Q: What surface of ferredoxin does this 70-residue minibinder cover?

The target sequence is MTYVIVDACVDVKDKACIDECPVDCIYEGARMLYINPDECVDCAACEPVCPVDAIYFDQNVPEELSQYTQYNIDFFEELGSPGGASRLGVLDHDPTPIKSIPTRESD

The starting design is DLSDEQRDRFIREFKGYIDENMGDFRKEFHRAFARDKSDEVRKEFREEIRERTKKLVDEHEERFRKELNQ

Backbone model:
Amino acid sequence: MTYVIVDACVDVKDKACIDECPVDCIYEGARMLYINPDECVDCAACEPVCPVDAIYFDQNVPEELSQYTQYNIDFFEELGSPGGASRLGVLDHDPTPIKSIPTRESD
Amino acid sequence: DLSDEQRDRFIREFKGYIDENMGDFRKEFHRAFARDKSDEVRKEFREEIRERTKKLVDEHEERFRKELNQ
Repeated sequence: MTYVIVDACVDVKDKACIDECPVDCIYEGARMLYINPDECVDCAACEPVCPVDAIYFDQNVPEELSQYTQYNIDFFEELGSPGGASRLGVLDHDPTPIKSIPTRESD
Repeated sequence: DLSDEQRDRFIREFKGYIDENMGDFRKEFHRAFARDKSDEVRKEFREEIRERTKKLVDEHEERFRKELNQ
């Protein structure tokens, strides 16, 4: 079980969730944040603090967004389990499907 | 400070401790939040989750370090 960050986070990256994570498993990519499923302890602390509601318990991810479960996994394919996001800062990459999302045009 | 094996064990055990000690409360939160994402529901659960999580982190860290020193 884990928590999953989905499309609402893209080009927002509010980061309130990072402050709540007791194991520091929420990592910053170029366009969105990602939760490492091998490090998450299922405490739910990150979910209610996201102002754009981008974070779901993995069993509650809407079907139309189910690909985001894999994107949160894919982000860590080369990184593995670094054991804490604060040491790494912003990682200048995203999974290819995320890179392909058109830049948001919002005010 | 911790080896990779020790960190993996810490996380695995903490995940079980969270489940054991706040699993029912977490289910209550998910049910409530799925129905109503209002500021009122967020405020109600956010502080409670934060307080419970902090307590469980502190307790688990203490227990884990005692085991390492044995």

A: Its two helices lie across loops and short helical stretches of the target. Nonpolar target residues, including Pro22, Val41, Cys43, Ala44 and Pro48, sit among acidic ones such as Glu20, Asp42, Glu47 and Asp53. All the structures and binding effects here come from computation, not measurement.

Q: The binder's Lys15, in helix 1, forms a salt bridge with target Asp42, touches Val41 and hydrogen-bonds to the Met1 backbone. How is binding affected by K15Y?

A: Negatively, in the prediction, so Lys15 stays. Tyrosine still touches Val41 and hydrogen-bonds to Asp42, but the salt bridge and backbone bond are gone. A neutral ring probably suits this acidic spot less well.

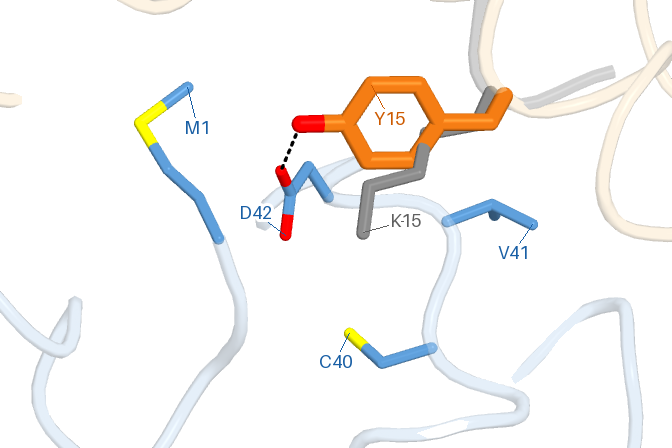
K15Y near target Met1, Val41 and Asp42, with the old side chain gray, the new one orange and target residues blue. Each close-up shows one of several predicted models, with close polar atoms joined by dashes; some don't hold up in repeat predictions, and the text doesn't count them.

Q: The binder's Arg35, in helix 1, has no lasting target contact. Does R35K tend to improve or spoil binding?

A: It is predicted to do neither, and is not kept. Lysine preserves the charge and likewise finds no regular partner.

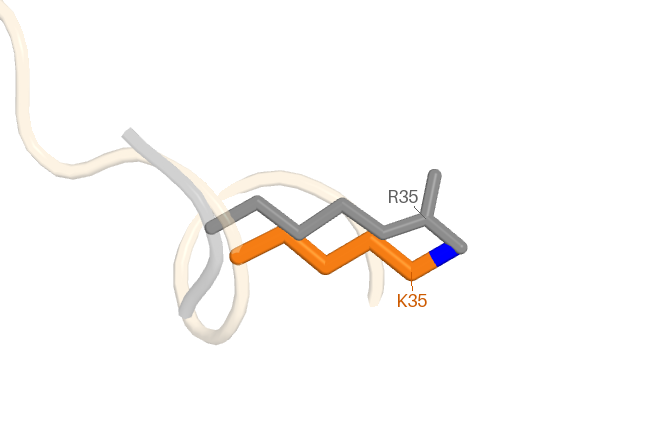
R35K, with no target residue near enough to be drawn.

Q: The binder's Phe14, in helix 1, rests against target Pro22, Val23 and Val41. Does F14V make it stick better?

A: No, modelled binding stays roughly where it is, and Phe14 remains. Valine reaches only Val41, which suggests that the ring's other contacts are dispensable.

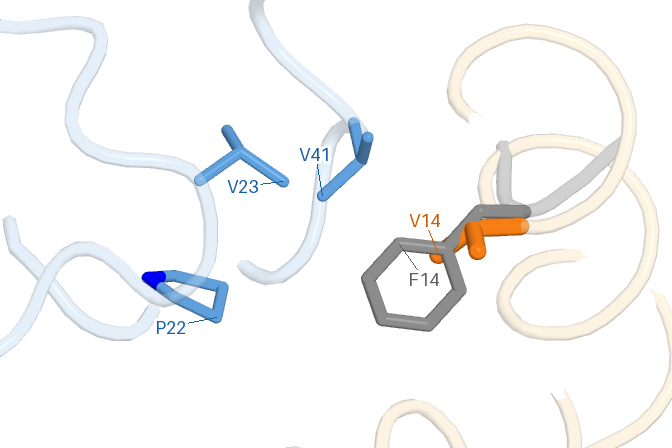
F14V beside target Pro22, Val23 and Val41.

Q: In helix 2, the binder's Thr53 lies against target Pro22 and Cys43. True or false: T53I strengthens binding.

A: True, predicted binding improves, and this mutant becomes the best design so far. Isoleucine touches the same residues, while binder Val57 eases away from Pro22. Replacing a hydroxyl with hydrocarbon probably matches this nonpolar patch better.

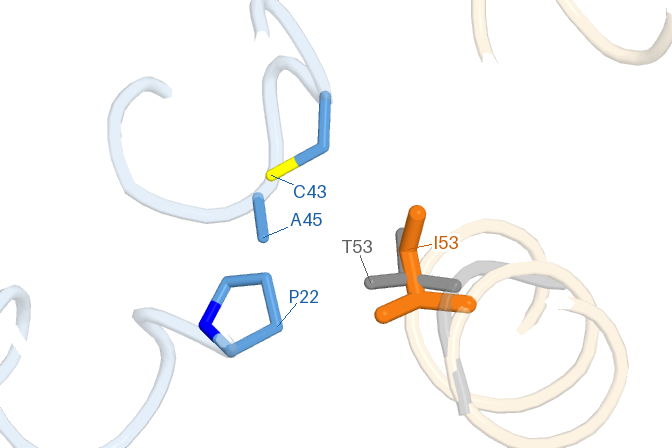
T53I beside target Pro22, Cys43 and Ala45.

Q: With Ile53 in place, the binder's Ile18, in helix 1, contacts target Val41 and Cys43. How would binding shift with I18P?

A: It is predicted to weaken greatly, so Ile18 stays. No reliable bound arrangement emerges, leaving no contacts to interpret. Proline lacks the backbone hydrogen that a helix needs and may distort this one.

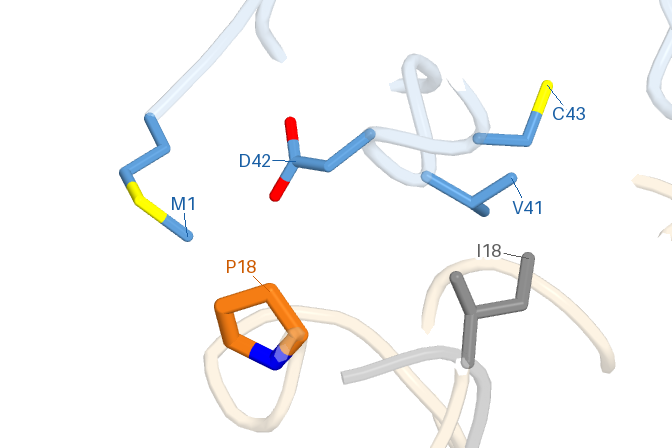
I18P, overlaid on the earlier design's pose, near target Val41, Asp42 and Cys43.

Q: In helix 1, binder Ile11 touches target Glu39, while binder His30 hydrogen-bonds to Tyr3 and Glu47 and leans on Phe57. Estimate whether I11L with H30A improves, impairs or maintains binding.

A: The pair is expected to maintain it, and is not kept. Leu11 adds target Val23, while Ala30 loses the histidine's contacts and only grazes Asn60. Either both changes matter little or their effects cancel.

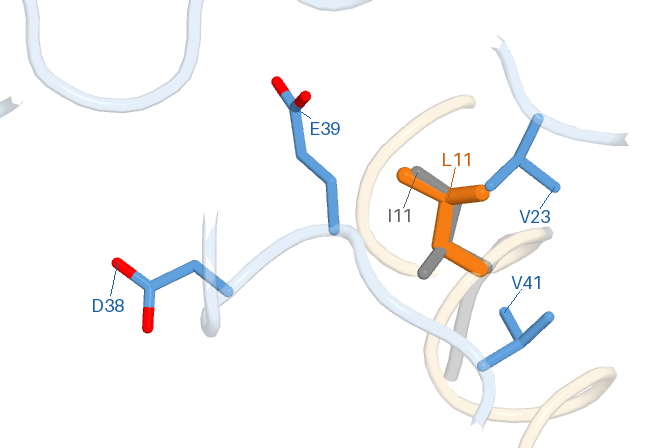
I11L near target Val23, Glu39 and Val41.

Q: Also in helix 1, binder Arg26 hydrogen-bonds to the target's Asp42 backbone and touches Ala44, and binder Phe29 covers Ala44, Glu47 and Pro48. How is binding affected by R26A with F29Y?

A: Very negatively, by prediction, so both are dropped. Tyr29 keeps the ring's contacts, but Ala26 loses hold of the target and binder Phe33 leaves Pro48. Losing the arginine is a plausible cause, though the added hydroxyl could also contribute.

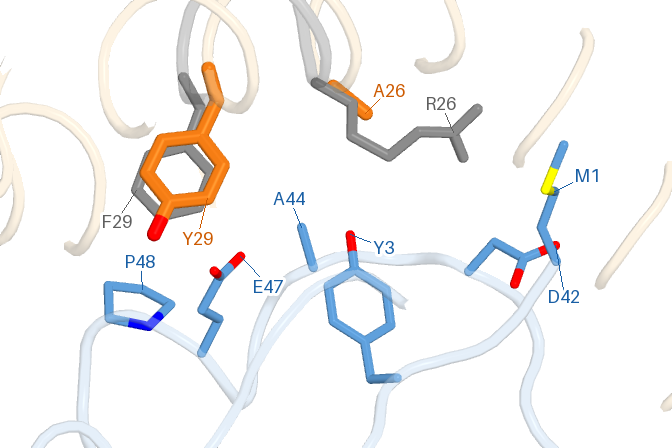
R26A and F29Y near target Asp42, Ala44, Glu47 and Pro48.

Q: In helix 2, binder Arg42 pairs with target Asp53 and hydrogen-bonds to the Pro48 and Cys50 backbones. Binder Ile49 sits on Ala44, Ala45 and Pro48. Does R42Q with I49F improve or spoil binding?

A: It is predicted to spoil it badly, and neither change is kept. The mutant has no dependable placement on the target. Glutamine removes a charge and phenylalanine may crowd a close fit, but their effects cannot be separated.

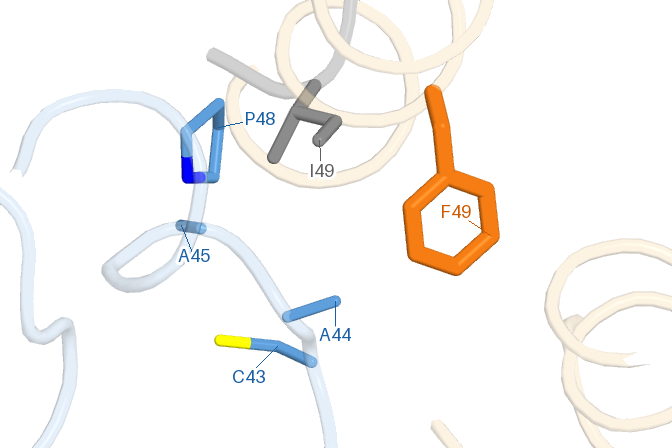
I49F near target Ala44, Ala45 and Pro48.

Q: Returning to binder Ile18, against target Val41 and Cys43, does I18K make the binder stick better?

A: No, computed binding is much worse, and Ile18 stays. Lysine keeps those contacts, bonds to the Val41 backbone and forms a salt bridge with Asp42. However, binder Lys15 loses its Met1 bond, Phe14 leaves Val23, and binder Asp19 sits near the like-charged Asp42. The new bonds probably cannot repay partly burying a charge and disturbing its neighbours.

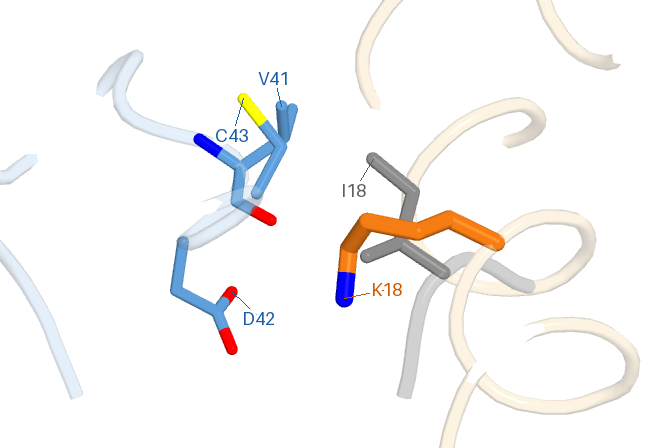
I18K beside target Val41, Asp42 and Cys43.

Q: In the Ile53 design, binder Lys15 bonds to the target's Met1 and Cys40 backbones and pairs with Asp42. True or false: K15Y strengthens binding here.

A: False; predicted binding again weakens, and lysine stays. Tyr15 hydrogen-bonds to Asp42 without the charge pairing or backbone bonds. Gains elsewhere, including a salt bridge from binder Asp4 to target Arg87, apparently do not compensate.

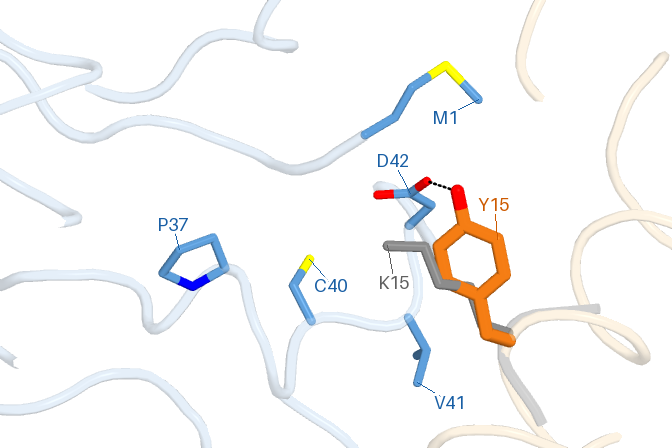
K15Y near target Met1, Cys40, Val41 and Asp42.

Q: Binder Lys15 and Ile18 together cover target Cys40 through Cys43. How would binding shift with K15V and I18A?

A: It is expected to weaken sharply, so neither is adopted. The mutant's position on the target is uncertain. Shortening both side chains probably removes charge pairing and nonpolar packing together, in unknown shares.

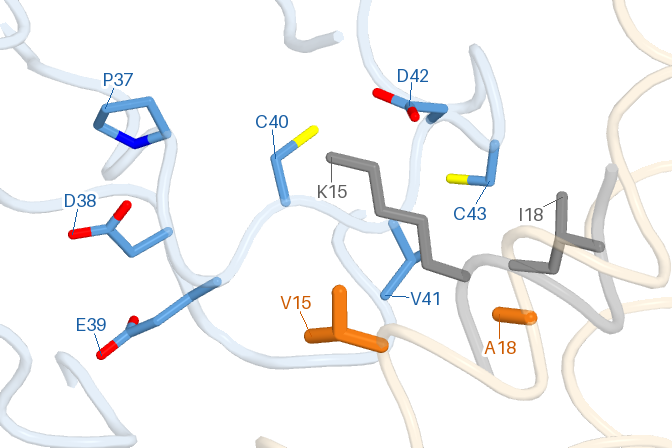
K15V and I18A near target Cys40, Val41, Asp42 and Cys43.

Q: Binder Phe14 still meets target Pro22, Val23 and Val41. Estimate whether F14M improves, impairs or maintains binding.

A: It likely maintains it, according to the prediction, and Phe14 stays. Methionine touches only Val41, and binder Lys15 loses its Met1 bond. As with valine, a nonpolar contact with Val41 seems sufficient.

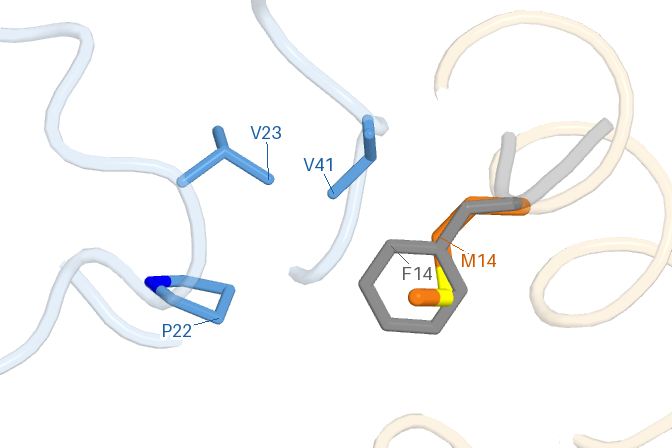
F14M beside target Pro22, Val23 and Val41.

Q: Binder Phe33, in helix 1, lies on target Glu47 and Pro48, while Lys66, in helix 2, has no stable target contact. How is binding affected by F33W with K66R?

A: It isn't, really, in the model, and neither is kept. Trp33 covers the same residues, Arg66 remains unengaged, and binder Arg7 gains a bond to the target's Gly83 backbone. Both changes conserve side-chain character, which may explain the tolerance.

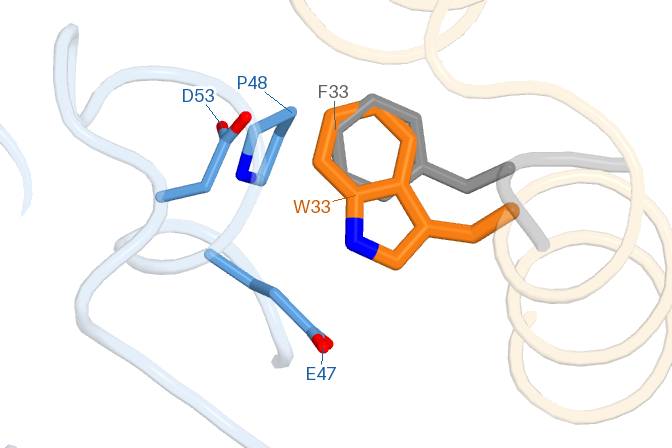
F33W near target Glu47, Pro48 and Asp53.

Q: Binder Phe14 spans target Pro22, Val23 and Val41, and Phe29 spans Ala44, Glu47 and Pro48. Does F14M with F29L improve or spoil binding?

A: It is predicted to spoil it, so both rings stay. Met14 reaches only Val41, Leu29 merely brushes Ala44 and Glu47, and binder Arg50 loses packing against target Glu20. Since F14M alone is about neutral, F29L is the likelier cause, at least in this combination. Leucine may cover this surface less well than a flat ring.

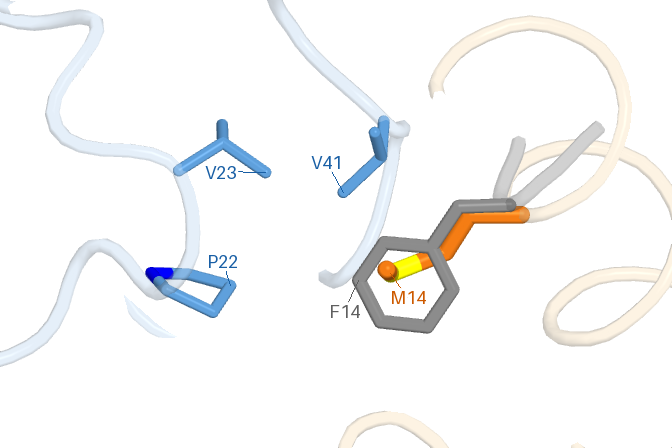
F14M with target Pro22, Val23 and Val41.

Q: Binder Asp19, in helix 1, only grazes target Met1, and Val57, in helix 2, hardly reaches Pro22. Does D19N with V57F make the binder stick better?

A: Yes, predicted binding improves, and both join Ile53 in the best design so far. Asn19 hydrogen-bonds to target Asp42, while Phe57 still only skims Pro22. Binder Ile53 also gains Ala45, and Arg7 bonds to the Gly83 backbone. Swapping a negative charge for a hydrogen-bond donor near Asp42 plausibly helps, but neither change is isolated.

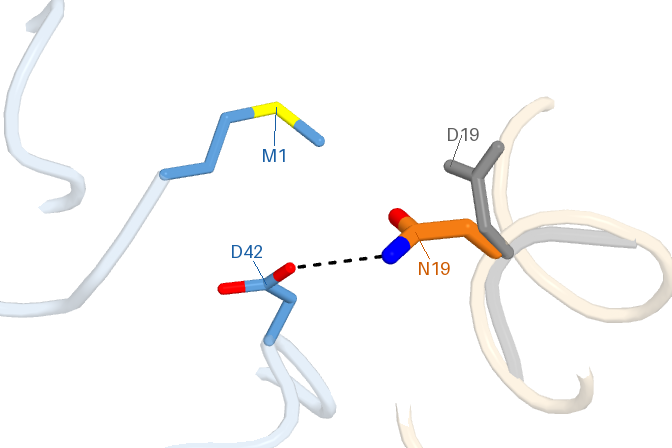
D19N near target Met1 and Asp42.

Q: Binder Asn19 now bonds to target Asp42, and His60, in helix 2, has no persistent target contact. True or false: N19D with H60F strengthens binding.

A: False; modelled binding weakens, and both are dropped. Neither new residue holds the target, and binder Lys15 and His30 lose their bonds to Cys40 and Glu47, respectively. This supports a role for Asn19, although H60F clouds the comparison.

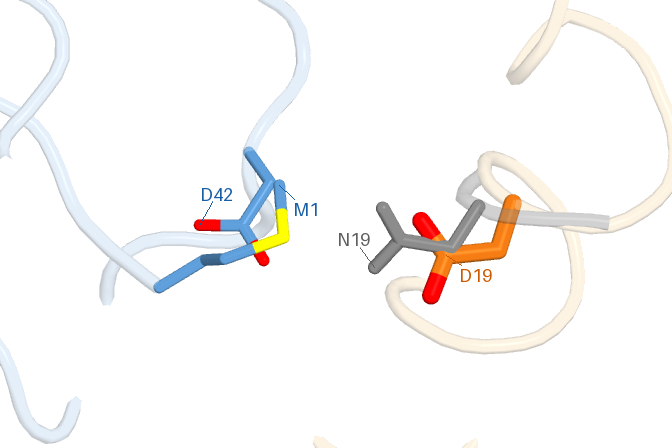
N19D near target Met1 and Asp42.

Q: In the best design so far, binder Ile18 rests on target Cys43. How would binding shift with I18Y?

A: It is predicted to weaken severely, so Ile18 stays. Tyrosine contacts Asp42 and bonds to the Cys43 backbone, but binder Ile11 leaves Glu39, and Phe14 leaves Pro22 and Val23. The bulky ring may push helix 1 out of position.

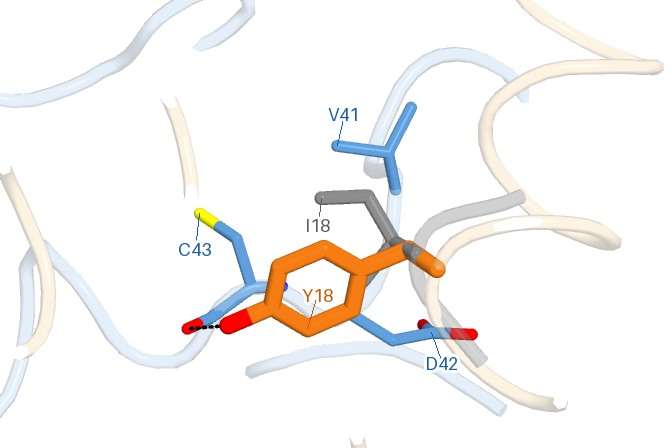
I18Y beside target Val41, Asp42 and Cys43.

Q: Binder Ile11 touches target Glu39, and Arg26 bonds to the Asp42 backbone while lying against Ala44 and the target's Phe57. Estimate whether I11R with R26K improves, impairs or maintains binding.

A: The pair is expected to impair it, and is not kept. Arg11 touches Val23, Glu39 and Val41. Lys26 keeps the backbone bond and gains a salt bridge with Asp42, but misses target Phe57. Binder Lys15 loses its own Asp42 bridge and Cys40 bond, so the lysines may compete, though I11R could also be responsible.

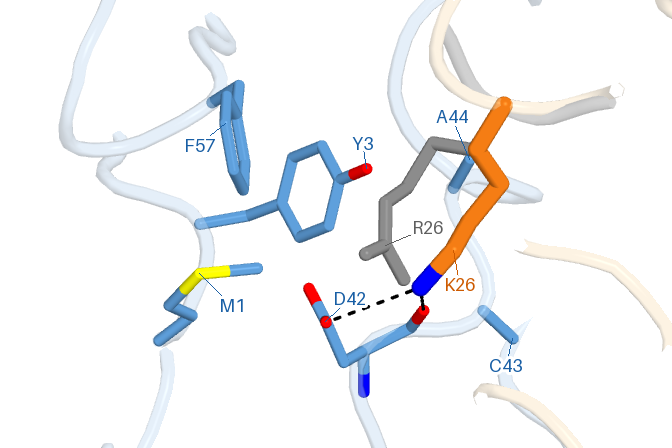
R26K near target Asp42, Ala44 and Phe57.

Q: Which design is best overall?

A: The one carrying D19N, T53I and V57F. It is predicted to bind far better than the start, with a confidently modelled interface.

Its sequence is DLSDEQRDRFIREFKGYINENMGDFRKEFHRAFARDKSDEVRKEFREEIRERIKKLFDEHEERFRKELNQ

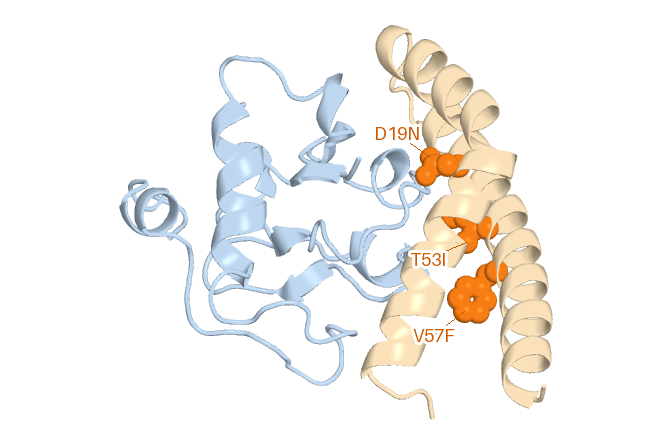
The final complex, with the target pale blue, the binder pale orange and side chains that differ from the start as orange spheres.

Q: What does this target want from a binder?

A: The predictions favor nonpolar packing over target Pro22 and Cys43 to Pro48, supplied by binder Ile18, Phe29, Ile49 and Ile53. Around target Asp42, they favor positive or neutral hydrogen-bond donors, namely binder Lys15, Asn19 and Arg26, while Arg42 pairs with target Asp53. The evidence is clearest for Lys15, Ile18 and Ile53, since the others change only in pairs.

Binder position 14 tolerates valine or methionine. The predictions argue against proline, lysine or a bulky tyrosine at 18, against removing the charge at 15, and, more tentatively, against an acid at 19 or losing the ring at 29. Extra hydrogen bonds appear to offer little when they unsettle neighbouring contacts.